The starting design was a 77-residue minibinder that laid two helices against its target, a transglycosylase SLT domain-containing protein from a Candidatus Parcubacteria bacterium.

Target sequence: MVSAGFVNTTDIDTTASQNNIISTSTEIVSTSTIKTKTNSGVASKVKVYFSDAPIMQKIAYCESRNRQYSKDGSTLRGVVNSRDVGIFQVNEKYHLSDSKKMGIDIHTVDGNLEYARHLYESQGTQPWSSSRPCWGNYEKLAINK

Starting design: NERREMIEKAREIVDEILAEMWEAVMDNMDEAEELLKKESGEEAEELEKRLDELEIIKQLIMQMQKKADEIFDELLQ

Co-folded model of the target and the binder:
């Protein structure tokens, strides 16, 4: 009756008689980091992370309304293009391999932000051109040619 | 070059229409999200369905923008 892999890491030899006190402490530490995947706090993280690039804050709102996850906790994906992932709708068909080489998981909040910054630094706003009608007035005010 | 200016003017008009369509969709999404803060049960389910429908419309607008850009890029070659 062995679960593969995960059971192998349970060499914890905790006796039941001490579990009330030790289990409570251990469970609090263990469970506080694995709660539900939610979009709570994503808007604030975007605002802080891109405080130096306000246009990216607007882009995140336009692309996903600052959401990394669907309501059921799975990765948010584009309705028309299901390969678009998360806050910045990073298309994994084009970017998954490169993001993995960089050690970035675009399916997480922090990873989506980090990879979006990478794209912004290399290509500006071009990767999000299909949502330009939503954020483009902001770009016009900054620099207009 | 008068031809280029006419094409660029047409592009501006299309961009304005798309921006107005985007604004309408985003305003409706914001309204639905605001109502969701205080609704539950069947009303909340209806608002979630409305948000799902608005998301489809938003992404169709994004496809229209992409196609319009292709057309104007070709015309300006």
């Amino acid at each position: 009756m062995v679960s593969a892999g995960f059971v192998n890491t349970t060499d914890i030899d905790t006796t039941a008689s001490q579990n009330n006190i030790i289990s409570t402490s251990t469970e609090i530490v263990s469970t506080s980091t694995i709660k539900t995947k939610t979009n709570s706090g994503v808007a604030s993280k975007v605002k802080v992370y891109f405080s130096d690039a306000p246009i990216m804050q607007k882009i995140a709102y336009c692309e996903s309304r600052n959401r990394q996850y669907s309501k059921d906790g799975s990765t948010l994906r584009g309705v028309v293009n299901s390969r678009d992932v998360g806050i910045f709708q990073v298309n994994e068909k084009y970017h998954l391999s490169d993001s993995k080489k960089m050690g970035i998981d675009i399916h997480t909040v922090d990873g989506n932000l980090e990879y979006a910054r990478h794209l912004y630094e290399s290509q500006g706003t071009q990767p999000w051109s299909s949502s330009r009608p939503c954020w483009g007035n902001y770009e016009k005010l900054a620099i207009n040619k | 070059n008068e031809r280029r200016e006419m094409i660029e003017k047409a592009r501006e008009i299309v961009d304005e229409i798309l921006a107005e369509m985007w604004e309408a969709v985003m305003d409706n999404m914001d309204e639905a999200e605001e109502l969701l803060k205080k609704e539950s049960g069947e009303e909340a389910e209806e608002l979630e369905k409305r948000l799902d429908e608005l998301e489809i419309i938003k992404q169709l607008i994004m496809q229209m923008q992409k196609k319009a850009d292709e057309i104007f890029d070709e015309l300006l070659q």

All structures and changes in binding described here were computational predictions, unconfirmed by measurement.

On the binder's first helix, L18 and W22 rested on target P133, with W22 also reaching S131 and C134. Binder M26 and D30 met target Y61, while M26, M29 and E33 gathered around target R65. From the second helix, E48, E55 and D69 formed salt bridges with target K71, R67 and R132, respectively. Binder K58 hydrogen-bonded to the backbone of target C62 and E63, and Q59 to that of V79 and V80. Binder M62 and Q65 lay against target S130.

Round 1 combined E33K, E48D and Q59A and gave a predicted loss, so the start remained the working design. Binder K33 put a positive charge beside target R65, where glutamate had made a salt bridge. The shorter D48 still paired with target K71, but A59 gave up glutamine's backbone hydrogen bonds and touched only target V80. Repulsion was a plausible cause, although no substitution was tested alone.

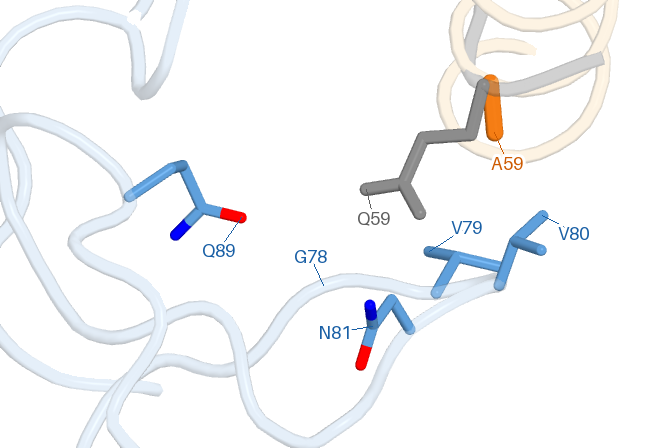
Q59A beside target G78, V79 and V80, with the old side chain gray, the new one orange and target residues blue. The close-ups each come from a single predicted structure, whose polar contacts are dashed; the text follows the consensus of the predictions, so the two can differ.

Round 2 tried E33Q, I56L and M62L. The predicted loss was large, and no reliable binding arrangement emerged. The substitutions removed the charge facing target R65 and reshaped the side chains that had rested on target V79 and S130. Each looked conservative, but without a trustworthy structure the damage could not be traced.

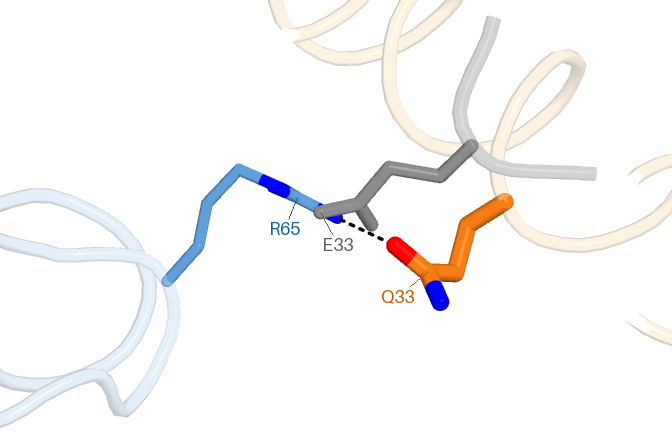
E33Q beside target R65.

In round 3, M29S and E46A left predicted binding about the same and were not kept. Serine still touched target R65 from the first helix, and position 46 on the second had no lasting target contact with either side chain. Methionine's long hydrophobic chain therefore seemed dispensable at 29.

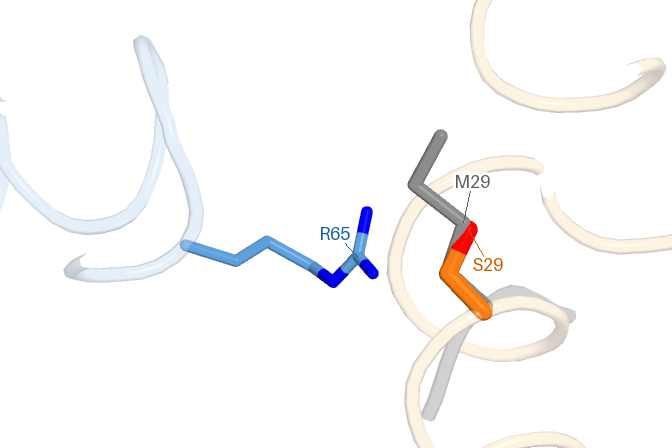
M29S beside target R65.

A19W, W22Y and Q59L, in round 4, brought a large predicted loss. Binder A19 had only grazed target P133, W22 had covered S131, P133 and C134, and Q59 had bonded to the target's V79 loop. The variant could not be placed with confidence. Crowding by tryptophan at 19 was one possibility, but a smaller ring at 22 and the removal of hydrogen-bonding groups at 59 came with it.

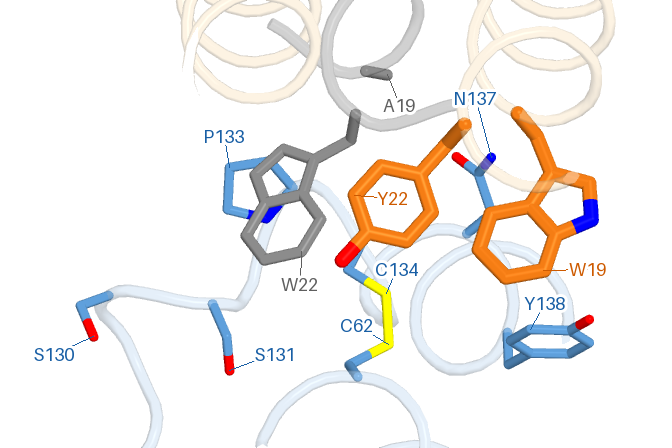
W22Y and A19W near target S131, P133, C134 and Y138.

Round 5 introduced W22I, E48D and K58F, and a large loss was predicted, again with no dependable model of the complex. Branched isoleucine replaced the flat ring on target P133, and the acid facing target K71 was shortened. Phenylalanine, meanwhile, had no side-chain donor with which to replace lysine's hydrogen bonds to target C62 and E63.

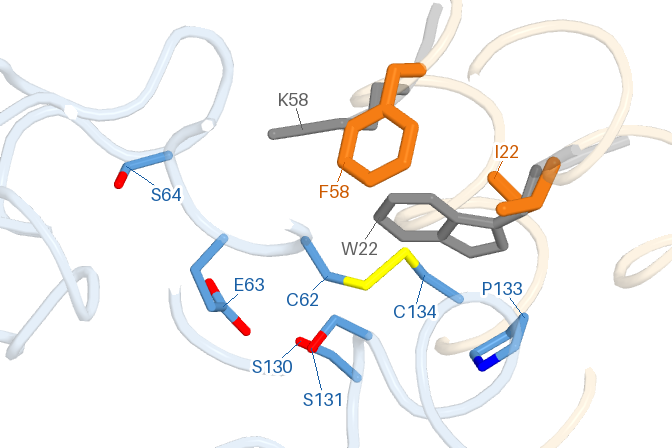
W22I and K58F near target C62, E63, P133 and C134.

Round 6 made the single substitution E55D, with no appreciable change in predicted binding. Glutamate had paired with target R67 and leaned on V79, whereas aspartate paired with both R65 and R67. Either acid apparently suited this positive patch, and the working design kept E55.

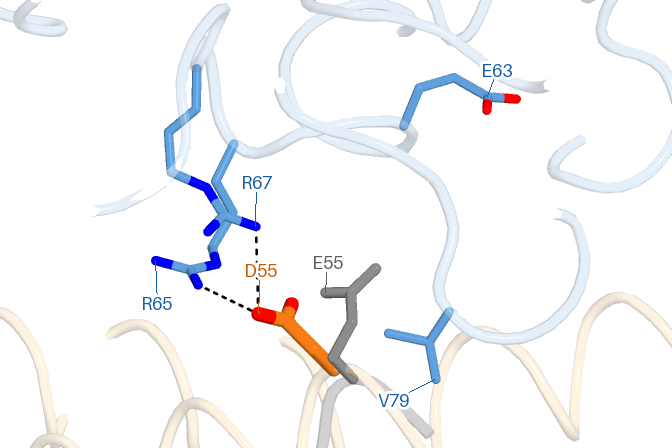
E55D among target R65, R67 and V79.

The pairing of M29Y and Q59R in round 7 produced a predicted loss. Tyrosine still lay against target R65, but arginine touched only V80 and made none of glutamine's backbone hydrogen bonds. Binder I56 and Q63 also came away from target V79 and V80. A long, charged side chain may have fitted that loop poorly, though the tyrosine could have contributed.

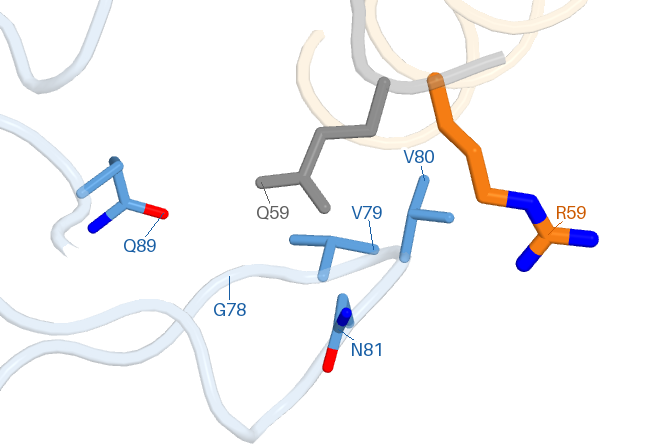
Q59R beside target G78, V79 and V80.

Round 8 tested K58Y alone. The result was a large predicted loss, with no convincing placement of the binder. Lysine had reached the backbone of target C62 and E63, near the end of a helix, where exposed carbonyl oxygens generally welcome a positive hydrogen-bond donor. A bulky, neutral ring probably could not reproduce that fit.

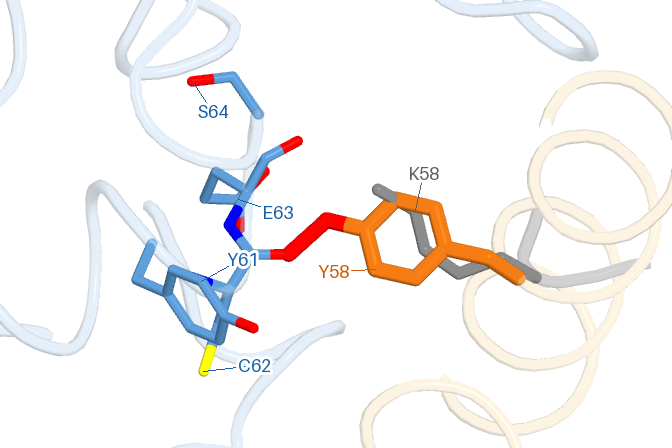
K58Y near target Y61, C62, E63 and S64.

Predicted binding held level in round 9 with E48D and Q63A, and neither was adopted. Binder D48 now scarcely reached target K71, and A63 only brushed target V80. Since both contacts faded at no evident cost, they appeared to be secondary supports.

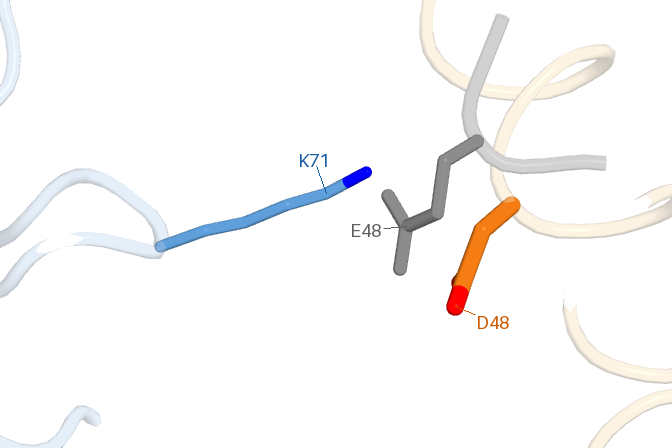
E48D beside target K71.

Round 10 brought together L18V, E48P and L51A, for a predicted loss. Valine maintained the contact with target P133, but P48 lost the salt bridge to K71, and A51 lost leucine's faint touch on R65. Because round 9 had tolerated losing that bridge, a likelier explanation was that proline disturbed the second helix, or that trimming two leucines loosened the binder's own packing.

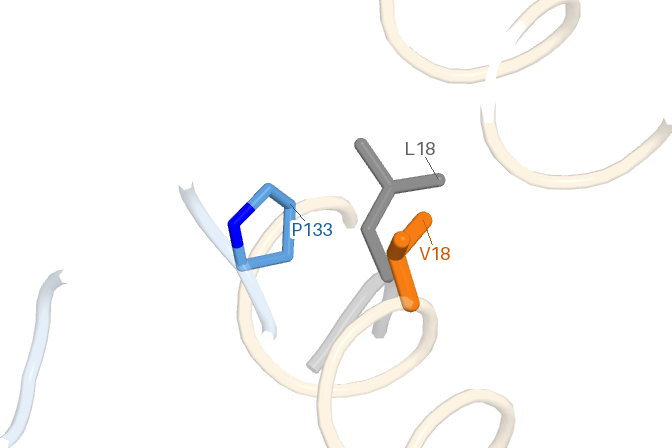
L18V beside target P133.

Round 11 paired Q59A with M62K and yielded a predicted gain, making this the working design. Alanine again surrendered the hydrogen bonds to the target's V79 loop. Binder K62 stayed against target S130, as methionine had, and added a salt bridge to target E63. Lysine offers a similar hydrocarbon stem with a charged tip, so it plausibly supplied the benefit, although it was not tested alone. The result also suggested that Q59A need not have caused the loss in round 1.

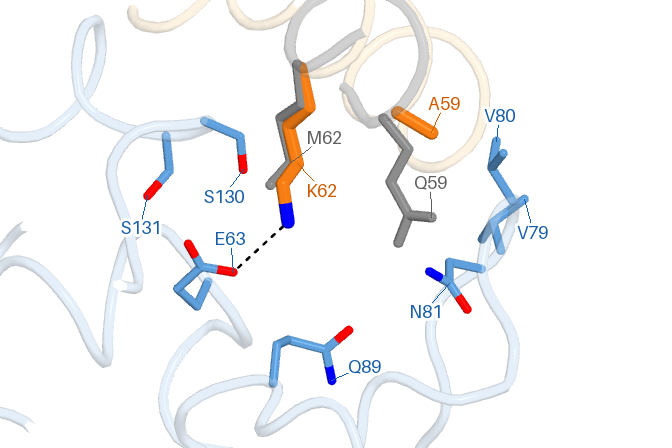
Q59A and M62K near target E63, V79, V80 and S130.

With Q65Y in round 12 came a large predicted gain, and the substitution was carried forward. Glutamine had touched target S130 and P133, and tyrosine lay against both as well as R132. Aromatic rings pack well on proline and along arginine, which probably explained the advantage. It came even though binder D15 and D69 lost the salt bridges they had made to target R132 in the preceding design, and L18 left P133.

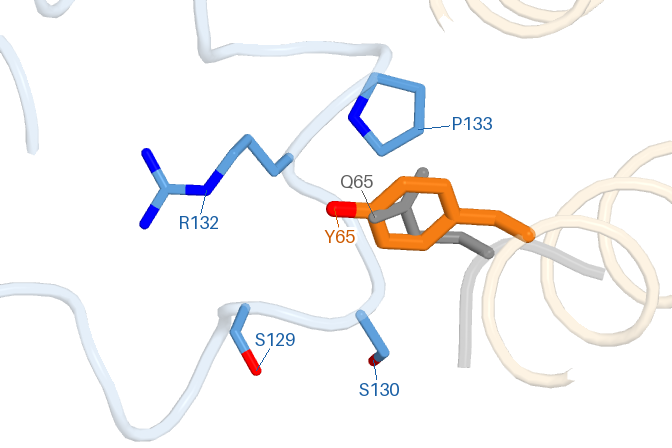
Q65Y against target S130, R132 and P133.

Round 13 tried W22M, which was predicted to be neutral and was set aside. Methionine held target P133 and C134 but let go of S131. Nearby, binder L18, M26 and K62 picked up contacts with target P133, C134 and S131, respectively. A flexible hydrophobic side chain could apparently stand in for tryptophan when its neighbors shared the surface.

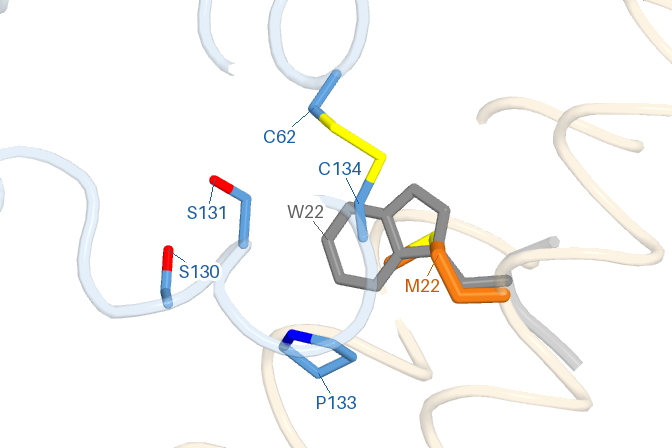
W22M near target S131, P133 and C134.

Round 14 changed the first helix with D15N, E23K and E33A. A gain was predicted, and all three entered the working design. Binder D15 had by then no stable target contact, whereas N15 rested on target Y138, as did the unchanged A19. Position 23 stayed clear of the target, and A33 gave up the salt bridge to R65, so that pair was evidently not essential. The new packing on Y138 may have helped, but so might the binder's less negative charge, and the effects were not separated.

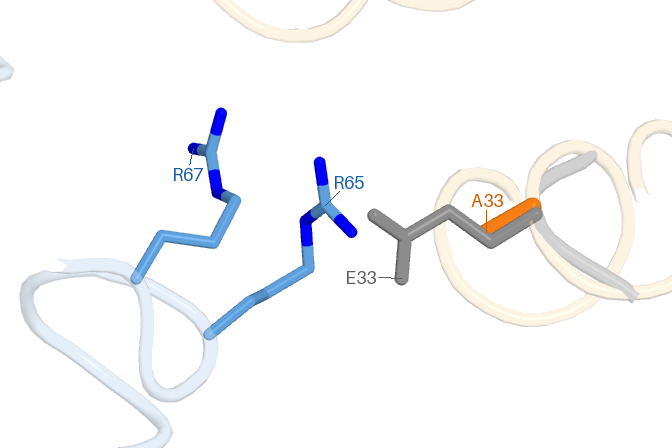
E33A near target R65 and R67.

A large predicted loss followed E55Q, K58W and A59D in round 15. Binder Q55 traded salt bridges with target R65 and R67 for a hydrogen bond to R67. W58 packed on target C62 and E63 but bonded only to the C62 backbone, while D59 bonded to the backbone of V79 and V80. The binder shifted, and N15 and A19 left target Y138. Blame could not be divided, but the result agreed with round 8 in suggesting that rings suited position 58 poorly.

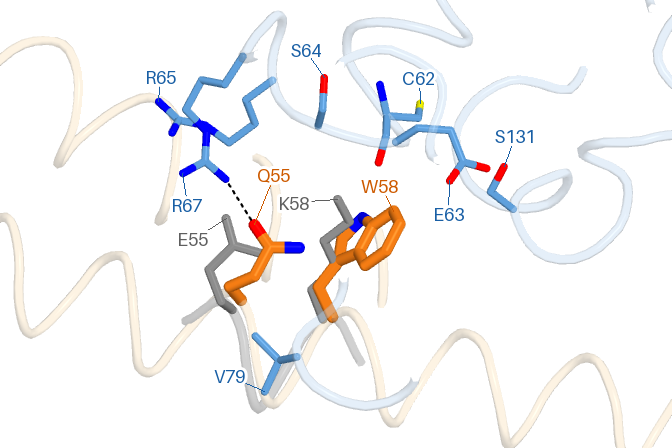
K58W and E55Q near target C62, E63, R65 and R67.

Round 16, with E12Q and A19L, ended in a predicted loss. Position 12 had no regular target contact before or after. Alanine at 19 had fitted against target P133 and Y138, whereas leucine merely skimmed P133 and G136. The larger side chain seemed the likelier cause, consistent with the crowding suspected for tryptophan in round 4.

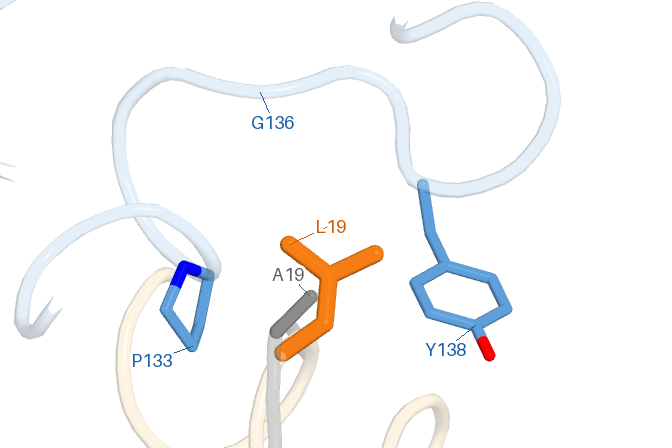
A19L near target P133, G136 and Y138.

For I17W, in round 17, the prediction was essentially unchanged, and isoleucine stayed. Neither side chain made sustained contact with the target from this first-helix position, so the added hydrophobic bulk apparently had nothing useful to cover.

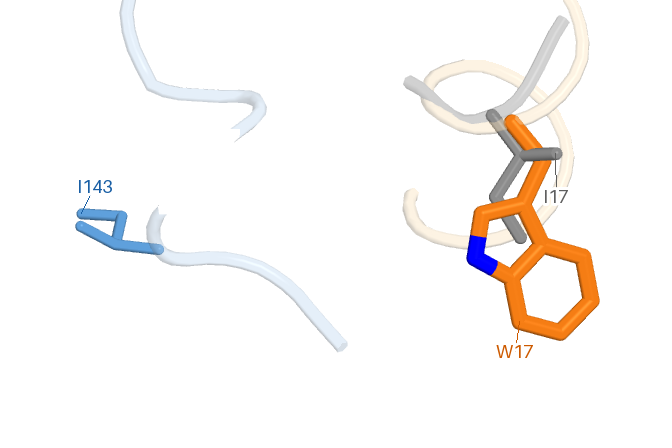
I17W with target I143.

Round 18 examined N15F, which made little predicted difference and was not retained. Asparagine had touched only target Y138, while phenylalanine spread across R132, P133, N137, Y138 and L141. However, the binder shifted and its A19 lost contact with Y138. The wider contact may have been offset by a poorer fit nearby.

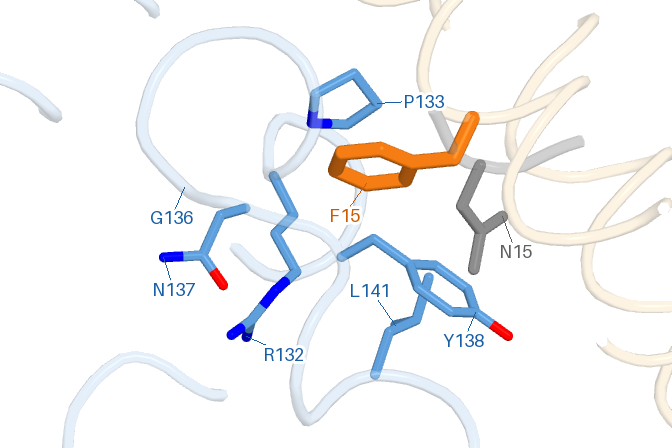
N15F among target R132, P133, N137, Y138 and L141.

The best design overall was the one reached in round 14, carrying D15N, E23K, E33A, Q59A, M62K and Q65Y. It showed a large predicted gain over the start, with a confidently modelled interface.

Final design: NERREMIEKAREIVNEILAEMWKAVMDNMDEAAELLKKESGEEAEELEKRLDELEIIKALIKQMYKKADEIFDELLQ

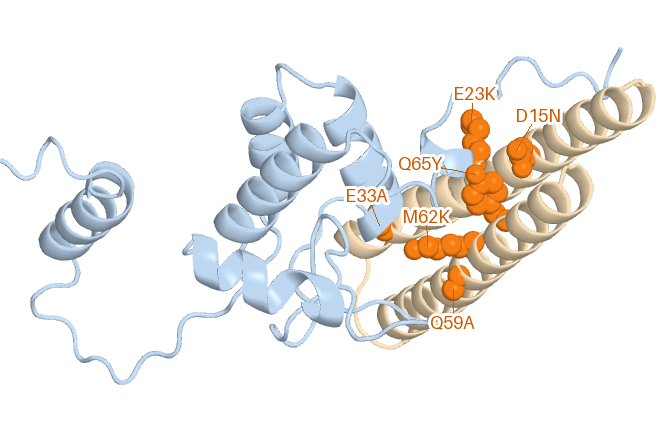
The whole final complex, with the target pale blue, the binder pale orange and side chains that differ from the start as orange spheres.

Taken together, the predictions favored a binder that covered the target's surface around S130 and P133 while complementing the charges around E63. The clearest single benefit came from tyrosine at binder position 65. Beside it, position 22 accepted tryptophan or methionine against target P133 and C134, and position 19 did best as a small alanine against P133 and Y138. Asparagine and phenylalanine served about equally at 15.

On the polar side, the predictions favored lysine at binder 58 for the backbone of target C62 and E63, lysine at 62 for the E63 side chain, and an acid at 55 for R65 and R67. Binder M26 and D30 remained against target Y61, though neither was varied. Alanine sufficed at 33 and 59 in the combinations kept, and the salt bridge from 48 seemed optional. The clearest thing to avoid was an aromatic ring at 58. On the weaker evidence of combined substitutions, the predictions also disfavored bulk at 19, a positive charge at 33 beside target R65, arginine at 59, and proline within the second helix.